# Interface swaps in an antibody Fv modelled against an Ensifer cold-shock domain protein

The target was a cold-shock domain (CSD) protein from Ensifer, possibly represented here by a single domain. Its site comprised strands and loops rich in aromatic and basic residues, together with a short helix.

Target sequence: MITGTIMRFDFNRGYGFVQPEDGSRAVYVDARALYRSGIKSIFPGQTFRFEIWKDEKGRIAARNLRL

Starting Fv: VH: QVQLVQSGAEVKKPGSSVKVSCKASGGTLSKGAVSWVRQAPGQGLEWMGWIVVKFNLVNYAQKFQGRVIITADESSNTAYMELNSLKSEDTAVYYCAKHGEGPPSPNDWDDSGVLPIWGQGTMVTVSS VL: DIVLTQTPLSLPVSLGDQASISCRSSQSLAASDGINGVHWYLQKPGQSPKLLIYKNSKRESGVPDRFSGSGSGTDFTLKISRVEAEDLGVYFCSQNVNGFYSTFGAGTKLELK

Modelled complex:
Amino acid sequence: MITGTIMRFDFNRGYGFVQPEDGSRAVYVDARALYRSGIKSIFPGQTFRFEIWKDEKGRIAARNLRL
Amino acid sequence: QVQLVQSGAEVKKPGSSVKVSCKASGGTLSKGAVSWVRQAPGQGLEWMGWIVVKFNLVNYAQKFQGRVIITADESSNTAYMELNSLKSEDTAVYYCAKHGEGPPSPNDWDDSGVLPIWGQGTMVTVSS
Amino acid sequence: DIVLTQTPLSLPVSLGDQASISCRSSQSLAASDGINGVHWYLQKPGQSPKLLIYKNSKRESGVPDRFSGSGSGTDFTLKISRVEAEDLGVYFCSQNVNGFYSTFGAGTKLELK
């Protein structure tokens, strides 16, 4: 698991990006991944621990997010 | 096409709570998000928070964190805003507003905070 | 928080005048990927706000071409080339550069002299 912060979220399309603390490229996250992780509230600068995985579309994304 | 109809005006005492409803017709709230914005008499607009209805995901303005609860019921196509511990300064018209559901453009991110669809407003008066 | 400062707060006009309303942001709005600039709303007396201009300069459907918007960075302007009676009311600029929260200017009241 890695640690990062969510700085942007397009709430109308239900996705955003988490910026890893190690400075690597921002990781895609969507509202479904947040929902499956039990996260019901977000705010800018919120820190998560999460896994990076390749989804069914081959996209590098976050899953299993924890506060 | 989407129309938002809000519940009627309310008069409340300090310390009580209010829950305003926002029912959509001509479209579904489950596609996108609903924001709540208030306007005190003679003053400007103040954003309170949003909810992504399908996933019940909320974000609250820091000023209202701990006092506001935004919820939605997909089956009734209705969003709600509850404001607790009311003070006279909470006297305002409360609006629900929704983003459009049109197809995304190449610059779709630019449209995420745009509010083309507004409810008629609900006056909440807090007085002794 | 990003503060939007509108000037003037009150703008008296005669019908047919050109009107210009300024919105200044406390931070550059050009820094956000995909979220650019300001949006403009008109609130007529007794009504809800209505979207006029989005992304600085794009007119919402049904908005007359006498409305134009411009600006970048921290400085944004809404212009009305020939004010009509239906244009009277309060104009608000807004921004949502990070997608999380919106802020609004205090409003500019466009009114008859």

All complexes were modelled, so both the structures and the binding outcomes were predictions rather than measurements. The prefixes H: and L: mark the binder's heavy and light chains, and unprefixed residues belong to the target. Numbering is sequential along each chain and follows no antibody scheme.

Initially, CDR-H2 lay against Phe9, Phe11, the helix and the loop from Lys40 to Ile42. CDR-H3 met the stretch from Arg8 to Tyr15, while the light chain reached Ile6 to Phe9 and Ile42 to Pro44. Each variant was built from, and compared with, the working design, meaning the best one so far.

## CDR-H2 and the base of CDR-H3

With asparagine in place of H:Phe55 and leucine in place of H:Val58, the first variant was predicted to bind far more loosely. H:Phe55 had rested on Ala31, Arg32 and Tyr35 of the helix, while H:Val58 had touched Ser41 and formed backbone hydrogen bonds with Lys40 and Ile42. No reliable pose emerged, and the effects of the swaps could not be separated. Neither was kept.

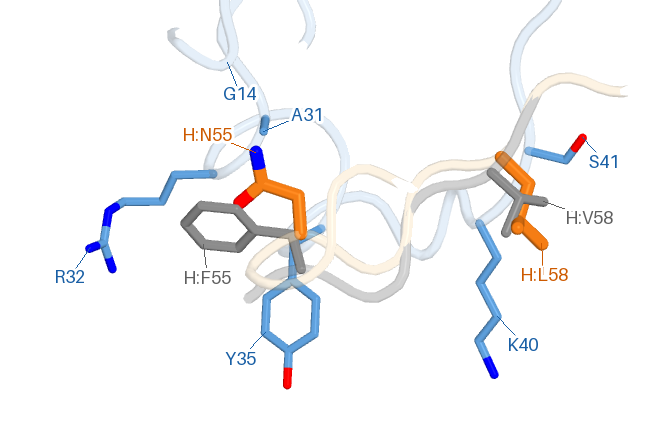
Asparagine in place of H:Phe55 and leucine in place of H:Val58, overlaid on the earlier pose near Tyr35 and Lys40, with old side chains gray, new ones orange and target residues blue. Only one of the repeated predictions is pictured each time, with dashes for its possible hydrogen bonds; a bond that most other predictions lack is treated as absent in the text.

Proline in place of H:His99 rendered the binder more potent in predicted binding, and entered the working design. At the base of CDR-H3, histidine had contacted Phe11 and Asn12. Proline retained the Asn12 contact, and H:Ser112 gained a hydrogen bond to the Phe11 backbone. Proline restricts backbone rotation and may have steadied the loop in a suitable shape.

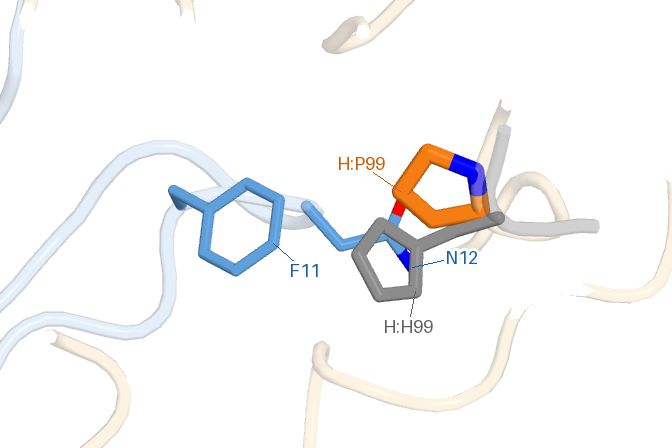
Proline in place of H:His99, beside Phe11 and Asn12.

With alanine in place of H:Phe55, computed affinity decreased sharply, and the swap was discarded. The variant could not be placed with confidence. A methyl group presumably could not cover the surface of Ala31, Arg32 and Tyr35 as the ring had.

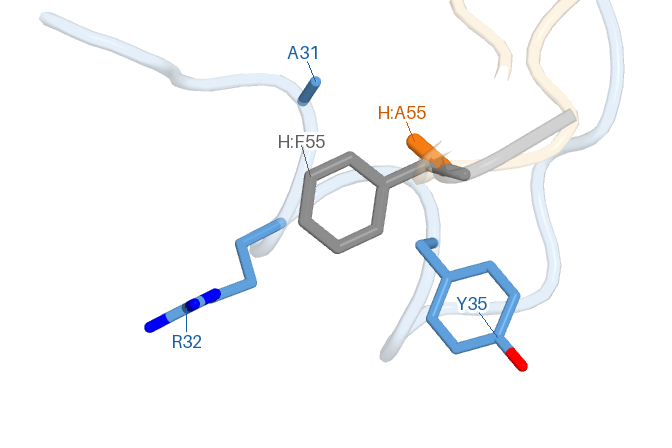
Alanine in place of H:Phe55, facing Ala31, Arg32 and Tyr35.

## The loops around Phe9 and Arg13

When serine was included in place of L:Gly99, the binder was expected to underperform the working design by a wide margin. This CDR-L3 glycine had only grazed Phe9 and Phe11, so lost contacts did not explain why the variant lacked a dependable pose. A side chain may have disturbed neighbouring L:Asn98, whose backbone paired with that of Phe9. Glycine stayed.

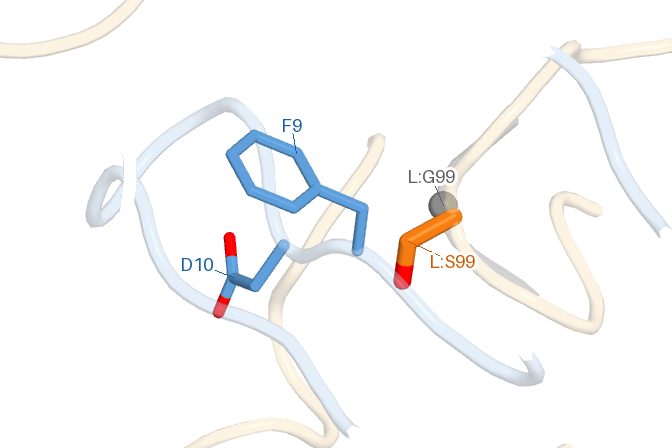
Serine in place of L:Gly99, near Phe9 and Asp10.

As for lysine in place of H:Leu57 with glycine in place of L:Ala31, the variant was modelled as binding much more loosely and was dropped. H:Leu57 had nestled among Phe9, Ala31, Leu34 and Lys40 to Ile42, whereas L:Ala31 in CDR-L1 had scarcely reached Arg8. The new arrangement was uncertain. Placing a charge in a largely nonpolar hollow seemed the likelier cause, although it was not tested alone.

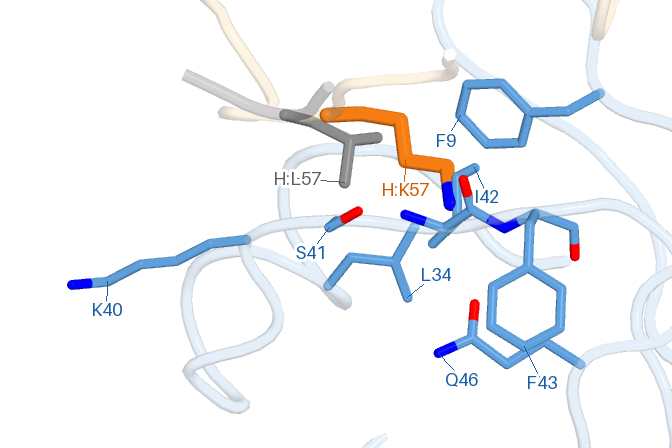
Lysine in place of H:Leu57, overlaid on the earlier pose among Phe9, Leu34, Lys40 and Ile42.

Glutamate in place of L:Gly99 made the binder far less potent in predicted binding and was rejected. Glycine's faint contact with Phe9 and Phe11 again gave way to an unresolved complex. Since small, neutral serine had also fared badly, the position probably required glycine's compactness or backbone freedom.

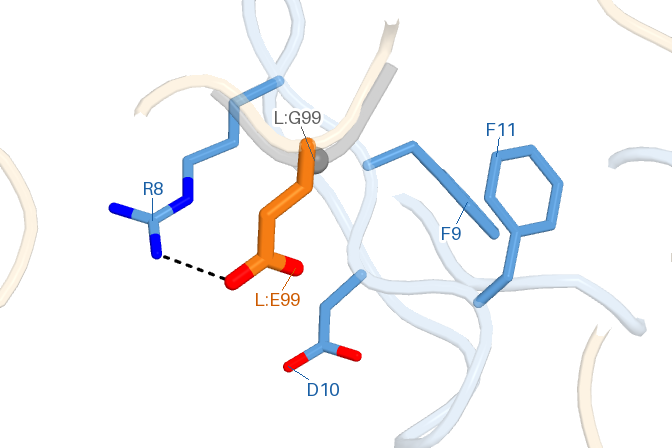
Glutamate in place of L:Gly99, beside Arg8, Phe9, Asp10 and Phe11.

Given isoleucine in place of H:Pro103, expected affinity decreased, so proline was retained. This CDR-H3 residue had brushed Arg13, and isoleucine made no lasting target contact. Elsewhere, H:Lys54 came close to Arg32, and repulsion between these positive charges may have contributed.

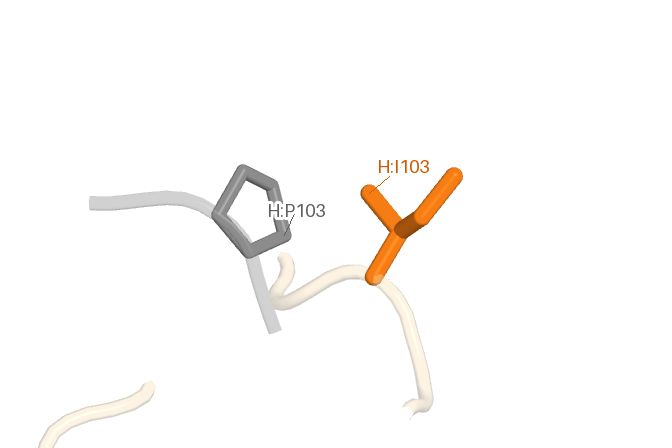
Isoleucine in place of H:Pro103, with the earlier binder overlaid on the new pose.

Carrying valine in place of L:Phe100, the binder was predicted to fall far behind the working design. The CDR-L3 ring had spanned Ile6 to Phe9 and Ile42 to Pro44. Valine, which is short and branches next to the backbone, perhaps could not reach this surface. The variant had no trustworthy pose and was set aside.

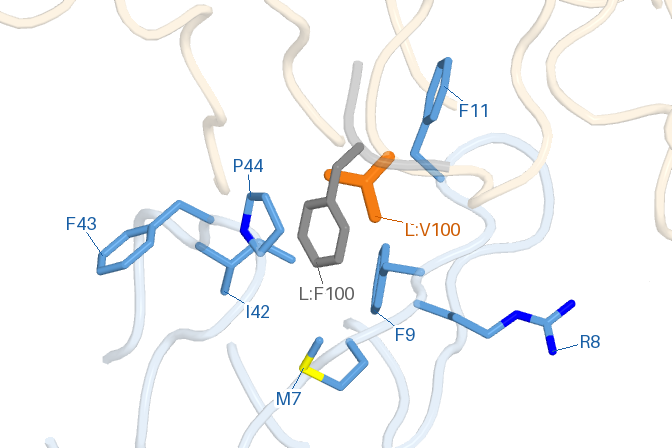
Valine in place of L:Phe100, overlaid on the earlier pose near Phe9, Ile42 and Pro44.

## CDR-H2 at the helix

With leucine in place of H:Phe55, modelled binding was far looser, and the swap was not adopted. No well-defined arrangement replaced the ring's packing against Ala31, Arg32 and Tyr35. Hydrophobicity alone thus appeared insufficient, suggesting that the helix favored a flat aromatic face.

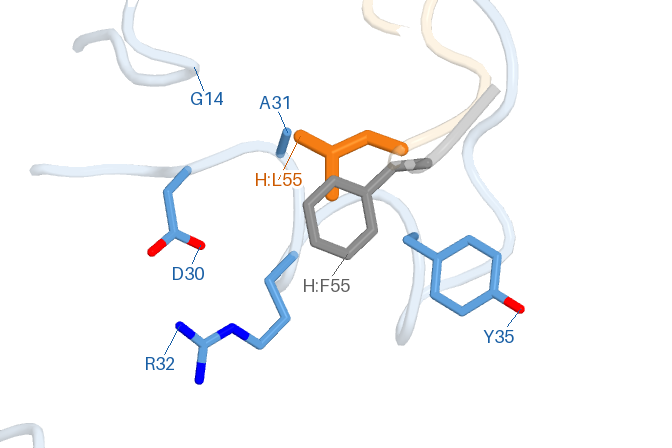
Leucine in place of H:Phe55, overlaid on the earlier pose by Ala31, Arg32 and Tyr35.

Tyrosine in place of H:Phe55, together with serine in place of H:Asn56, gave a more potent binder by prediction, and both were carried forward. Tyrosine preserved the packing on Ala31, Arg32 and Tyr35, while serine, like asparagine, only skimmed Lys40. The result fitted an aromatic preference, but the unchanged contacts neither explained the gain nor assigned it to either swap.

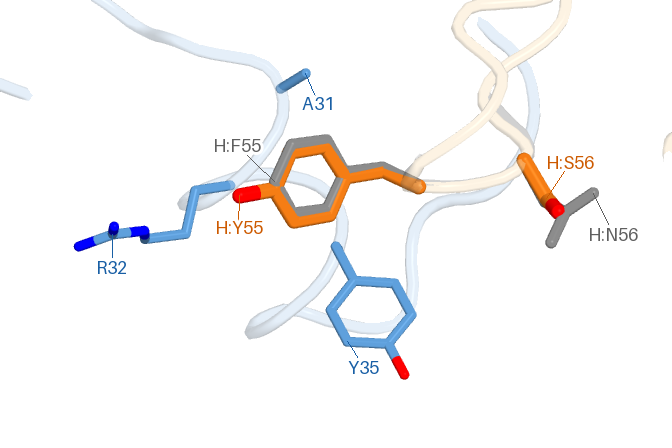
Tyrosine in place of H:Phe55 and serine in place of H:Asn56, with Ala31, Arg32 and Tyr35.

On introducing leucine in place of H:Tyr55, computed affinity fell steeply, so tyrosine remained. Without the ring against Ala31, Arg32 and Tyr35, the complex was again poorly defined. The neighbouring serine had evidently not made leucine acceptable.

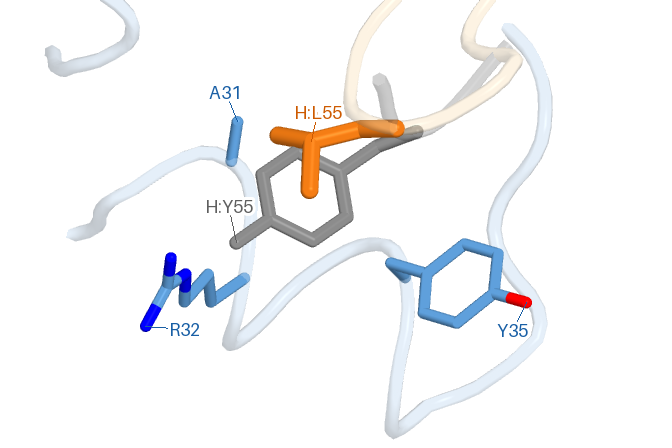
Leucine in place of H:Tyr55, facing Ala31, Arg32 and Tyr35.

## The turn from Asp10 to Arg13

With glycine included in place of H:Ala33, the binder was predicted to outbind the working design, which it then replaced. In CDR-H1, alanine had leaned on Phe11, whereas glycine formed a backbone hydrogen bond to Asn12. H:Ser35 now touched Phe11 and H:Trp109 hydrogen-bonded to Tyr15, although H:Trp109 lost its packing on Phe17 and H:Ser112 its packing on Asp10 and Phe11. Removing the methyl group may have let the target's turn settle closer.

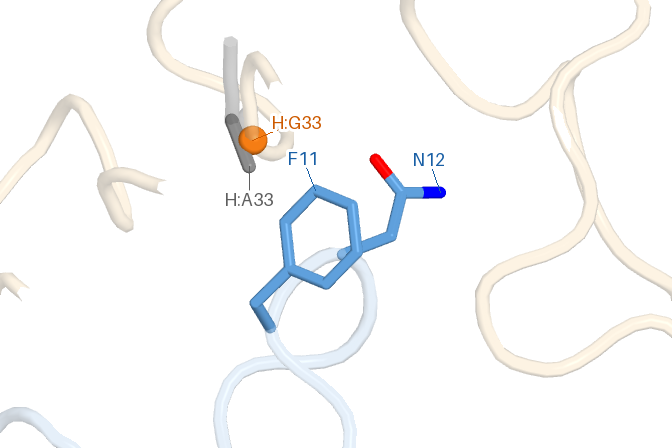
Glycine in place of H:Ala33, beside Phe11 and Asn12.

As for glycine in place of H:Ser112, modelled binding was about the same, and serine was kept. Its hydrogen bond from CDR-H3 to Asp10 gave way to glancing contact with Asp10, Phe11 and Asn12, and the bond between H:Trp109 and Tyr15 also disappeared. These bonds apparently added little net benefit, perhaps because water could satisfy the same groups.

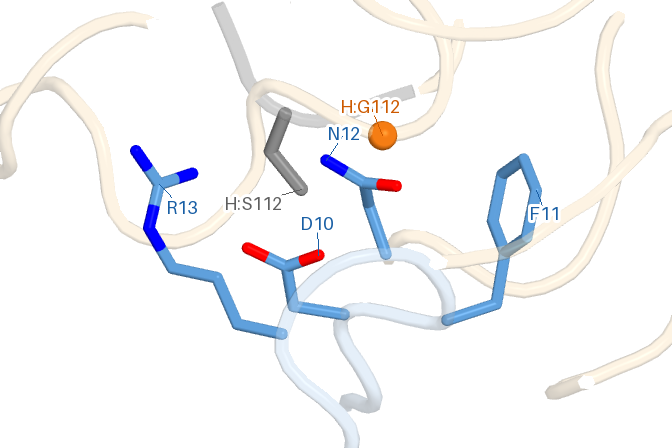
Glycine in place of H:Ser112, near Asp10, Phe11, Asn12 and Arg13.

Glycine in place of H:Pro103 left the binder about equally potent in predicted binding and was not taken up. Neither residue held a persistent target contact, although H:Trp109 gained packing against Arg13. Proline's rigidity seemed dispensable here, so the earlier loss with isoleucine may have reflected its bulk or branching.

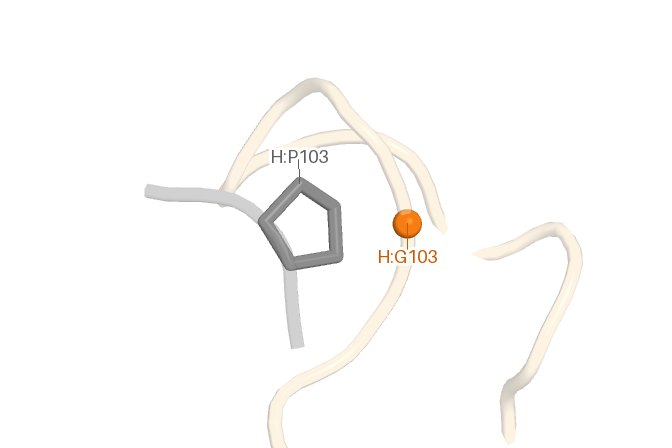
Glycine in place of H:Pro103, with the earlier binder overlaid on the new pose.

## The nonpolar surface around Phe9 and Ile42

With tyrosine in place of H:Gly33 and asparagine in place of H:Leu57, expected affinity dropped greatly, and both were rejected. Glycine had bonded to Asn12, and leucine had filled the hollow lined by Phe9, Leu34 and Ile42. No credible pose was obtained. Crowding by tyrosine, burial of a polar amide, or both could have been responsible.

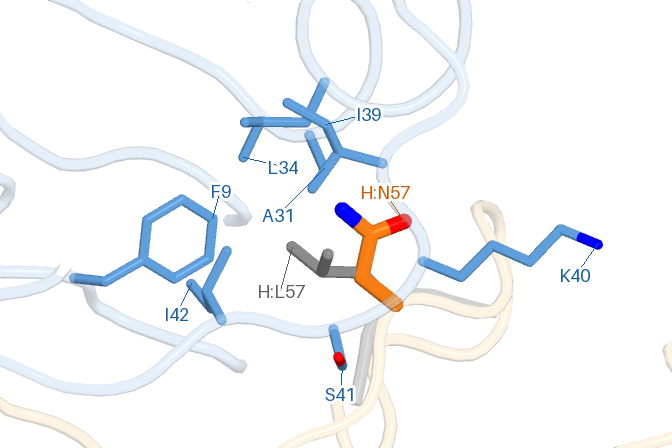
Asparagine in place of H:Leu57, overlaid on the earlier pose among Phe9, Ala31, Leu34 and Ile42.

Bearing proline in place of H:Gly102 and leucine in place of L:Phe100, the binder was computed to outbind the working design, and both swaps were adopted. Proline packed against Arg13, where glycine had made no stable contact, and H:Trp109 exchanged Phe9 for Arg13. Leucine kept Ile6 and Pro44 but gave up Arg8, Phe9, Ile42 and Phe43. Packing around Arg13 may have offset those losses, and leucine may have reached farther than valine, but neither swap was examined alone.

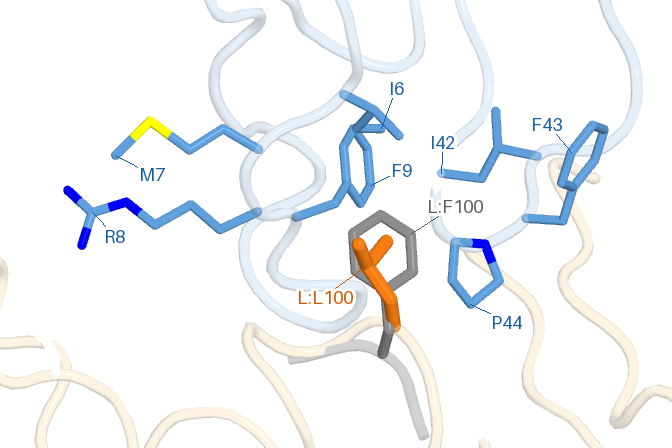
Leucine in place of L:Phe100, with Ile6, Phe9, Ile42 and Pro44.

With isoleucine in place of H:Trp50, the variant was predicted to bind far more loosely, and tryptophan stayed. The CDR-H2 indole had bridged Phe9, Phe11 and Ile42, whereas isoleucine reached only Phe11. That residue lost H:Ser35 and H:Pro99 and met H:Leu57 and H:Asn59 instead, while H:Asn59 also touched Phe43. The rearranged contacts apparently could not substitute for the broad ring.

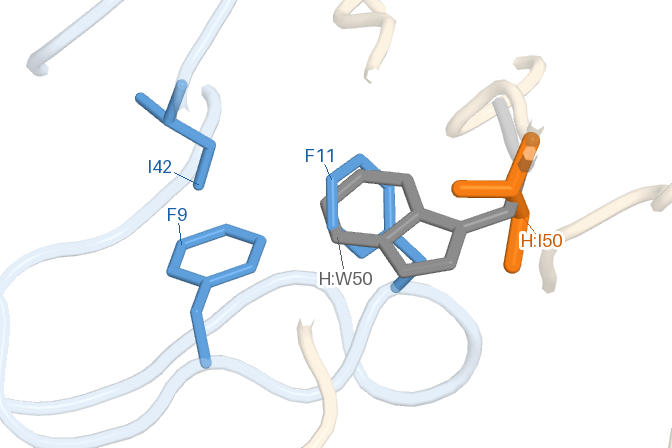
Isoleucine in place of H:Trp50, beside Phe9, Phe11 and Ile42.

## The whole interface

The best design combined H:Gly33, H:Tyr55, H:Ser56, H:Pro99, H:Pro102 and L:Leu100. It was predicted to bind far better than the starting Fv, with a confidently modelled interface.

Final Fv: VH: QVQLVQSGAEVKKPGSSVKVSCKASGGTLSKGGVSWVRQAPGQGLEWMGWIVVKYSLVNYAQKFQGRVIITADESSNTAYMELNSLKSEDTAVYYCAKPGEPPPSPNDWDDSGVLPIWGQGTMVTVSS VL: DIVLTQTPLSLPVSLGDQASISCRSSQSLAASDGINGVHWYLQKPGQSPKLLIYKNSKRESGVPDRFSGSGSGTDFTLKISRVEAEDLGVYFCSQNVNGLYSTFGAGTKLELK

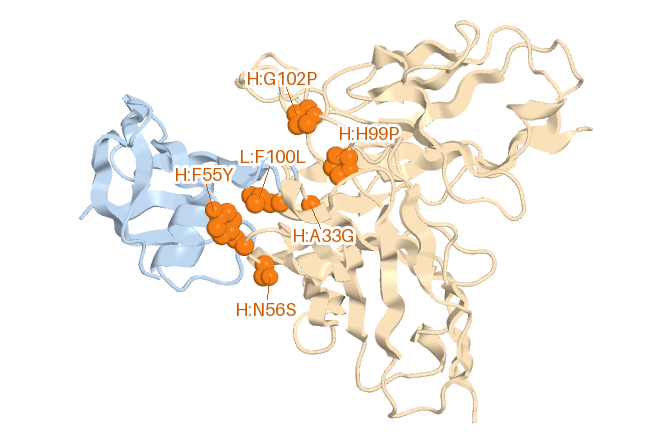
The final complex, with the target pale blue, the binder pale orange and side chains that differ from the start as orange spheres.

The predictions favored a largely nonpolar CDR-H2, with tryptophan at H:50 across Phe9, Phe11 and Ile42, and an aromatic ring at H:55 against the helix. Paired swaps also pointed to leucine at H:57. Backbone hydrogen bonds from H:Val58 and L:Asn98 were present in both the starting and final designs. Around Phe11 and Asn12, the models preferred glycine at H:33 and L:99 and proline at H:99. Proline at H:102 and leucine at L:100 were supported only as a pair, as were H:Tyr55 and H:Ser56.

Glycine was tolerated at H:103 and H:112 without benefit. The predictions disfavored nonaromatic residues at H:55, serine or glutamate at L:99, valine at L:100, isoleucine at H:50 or H:103 and, less certainly, polar or charged residues at H:57 and bulk at H:33.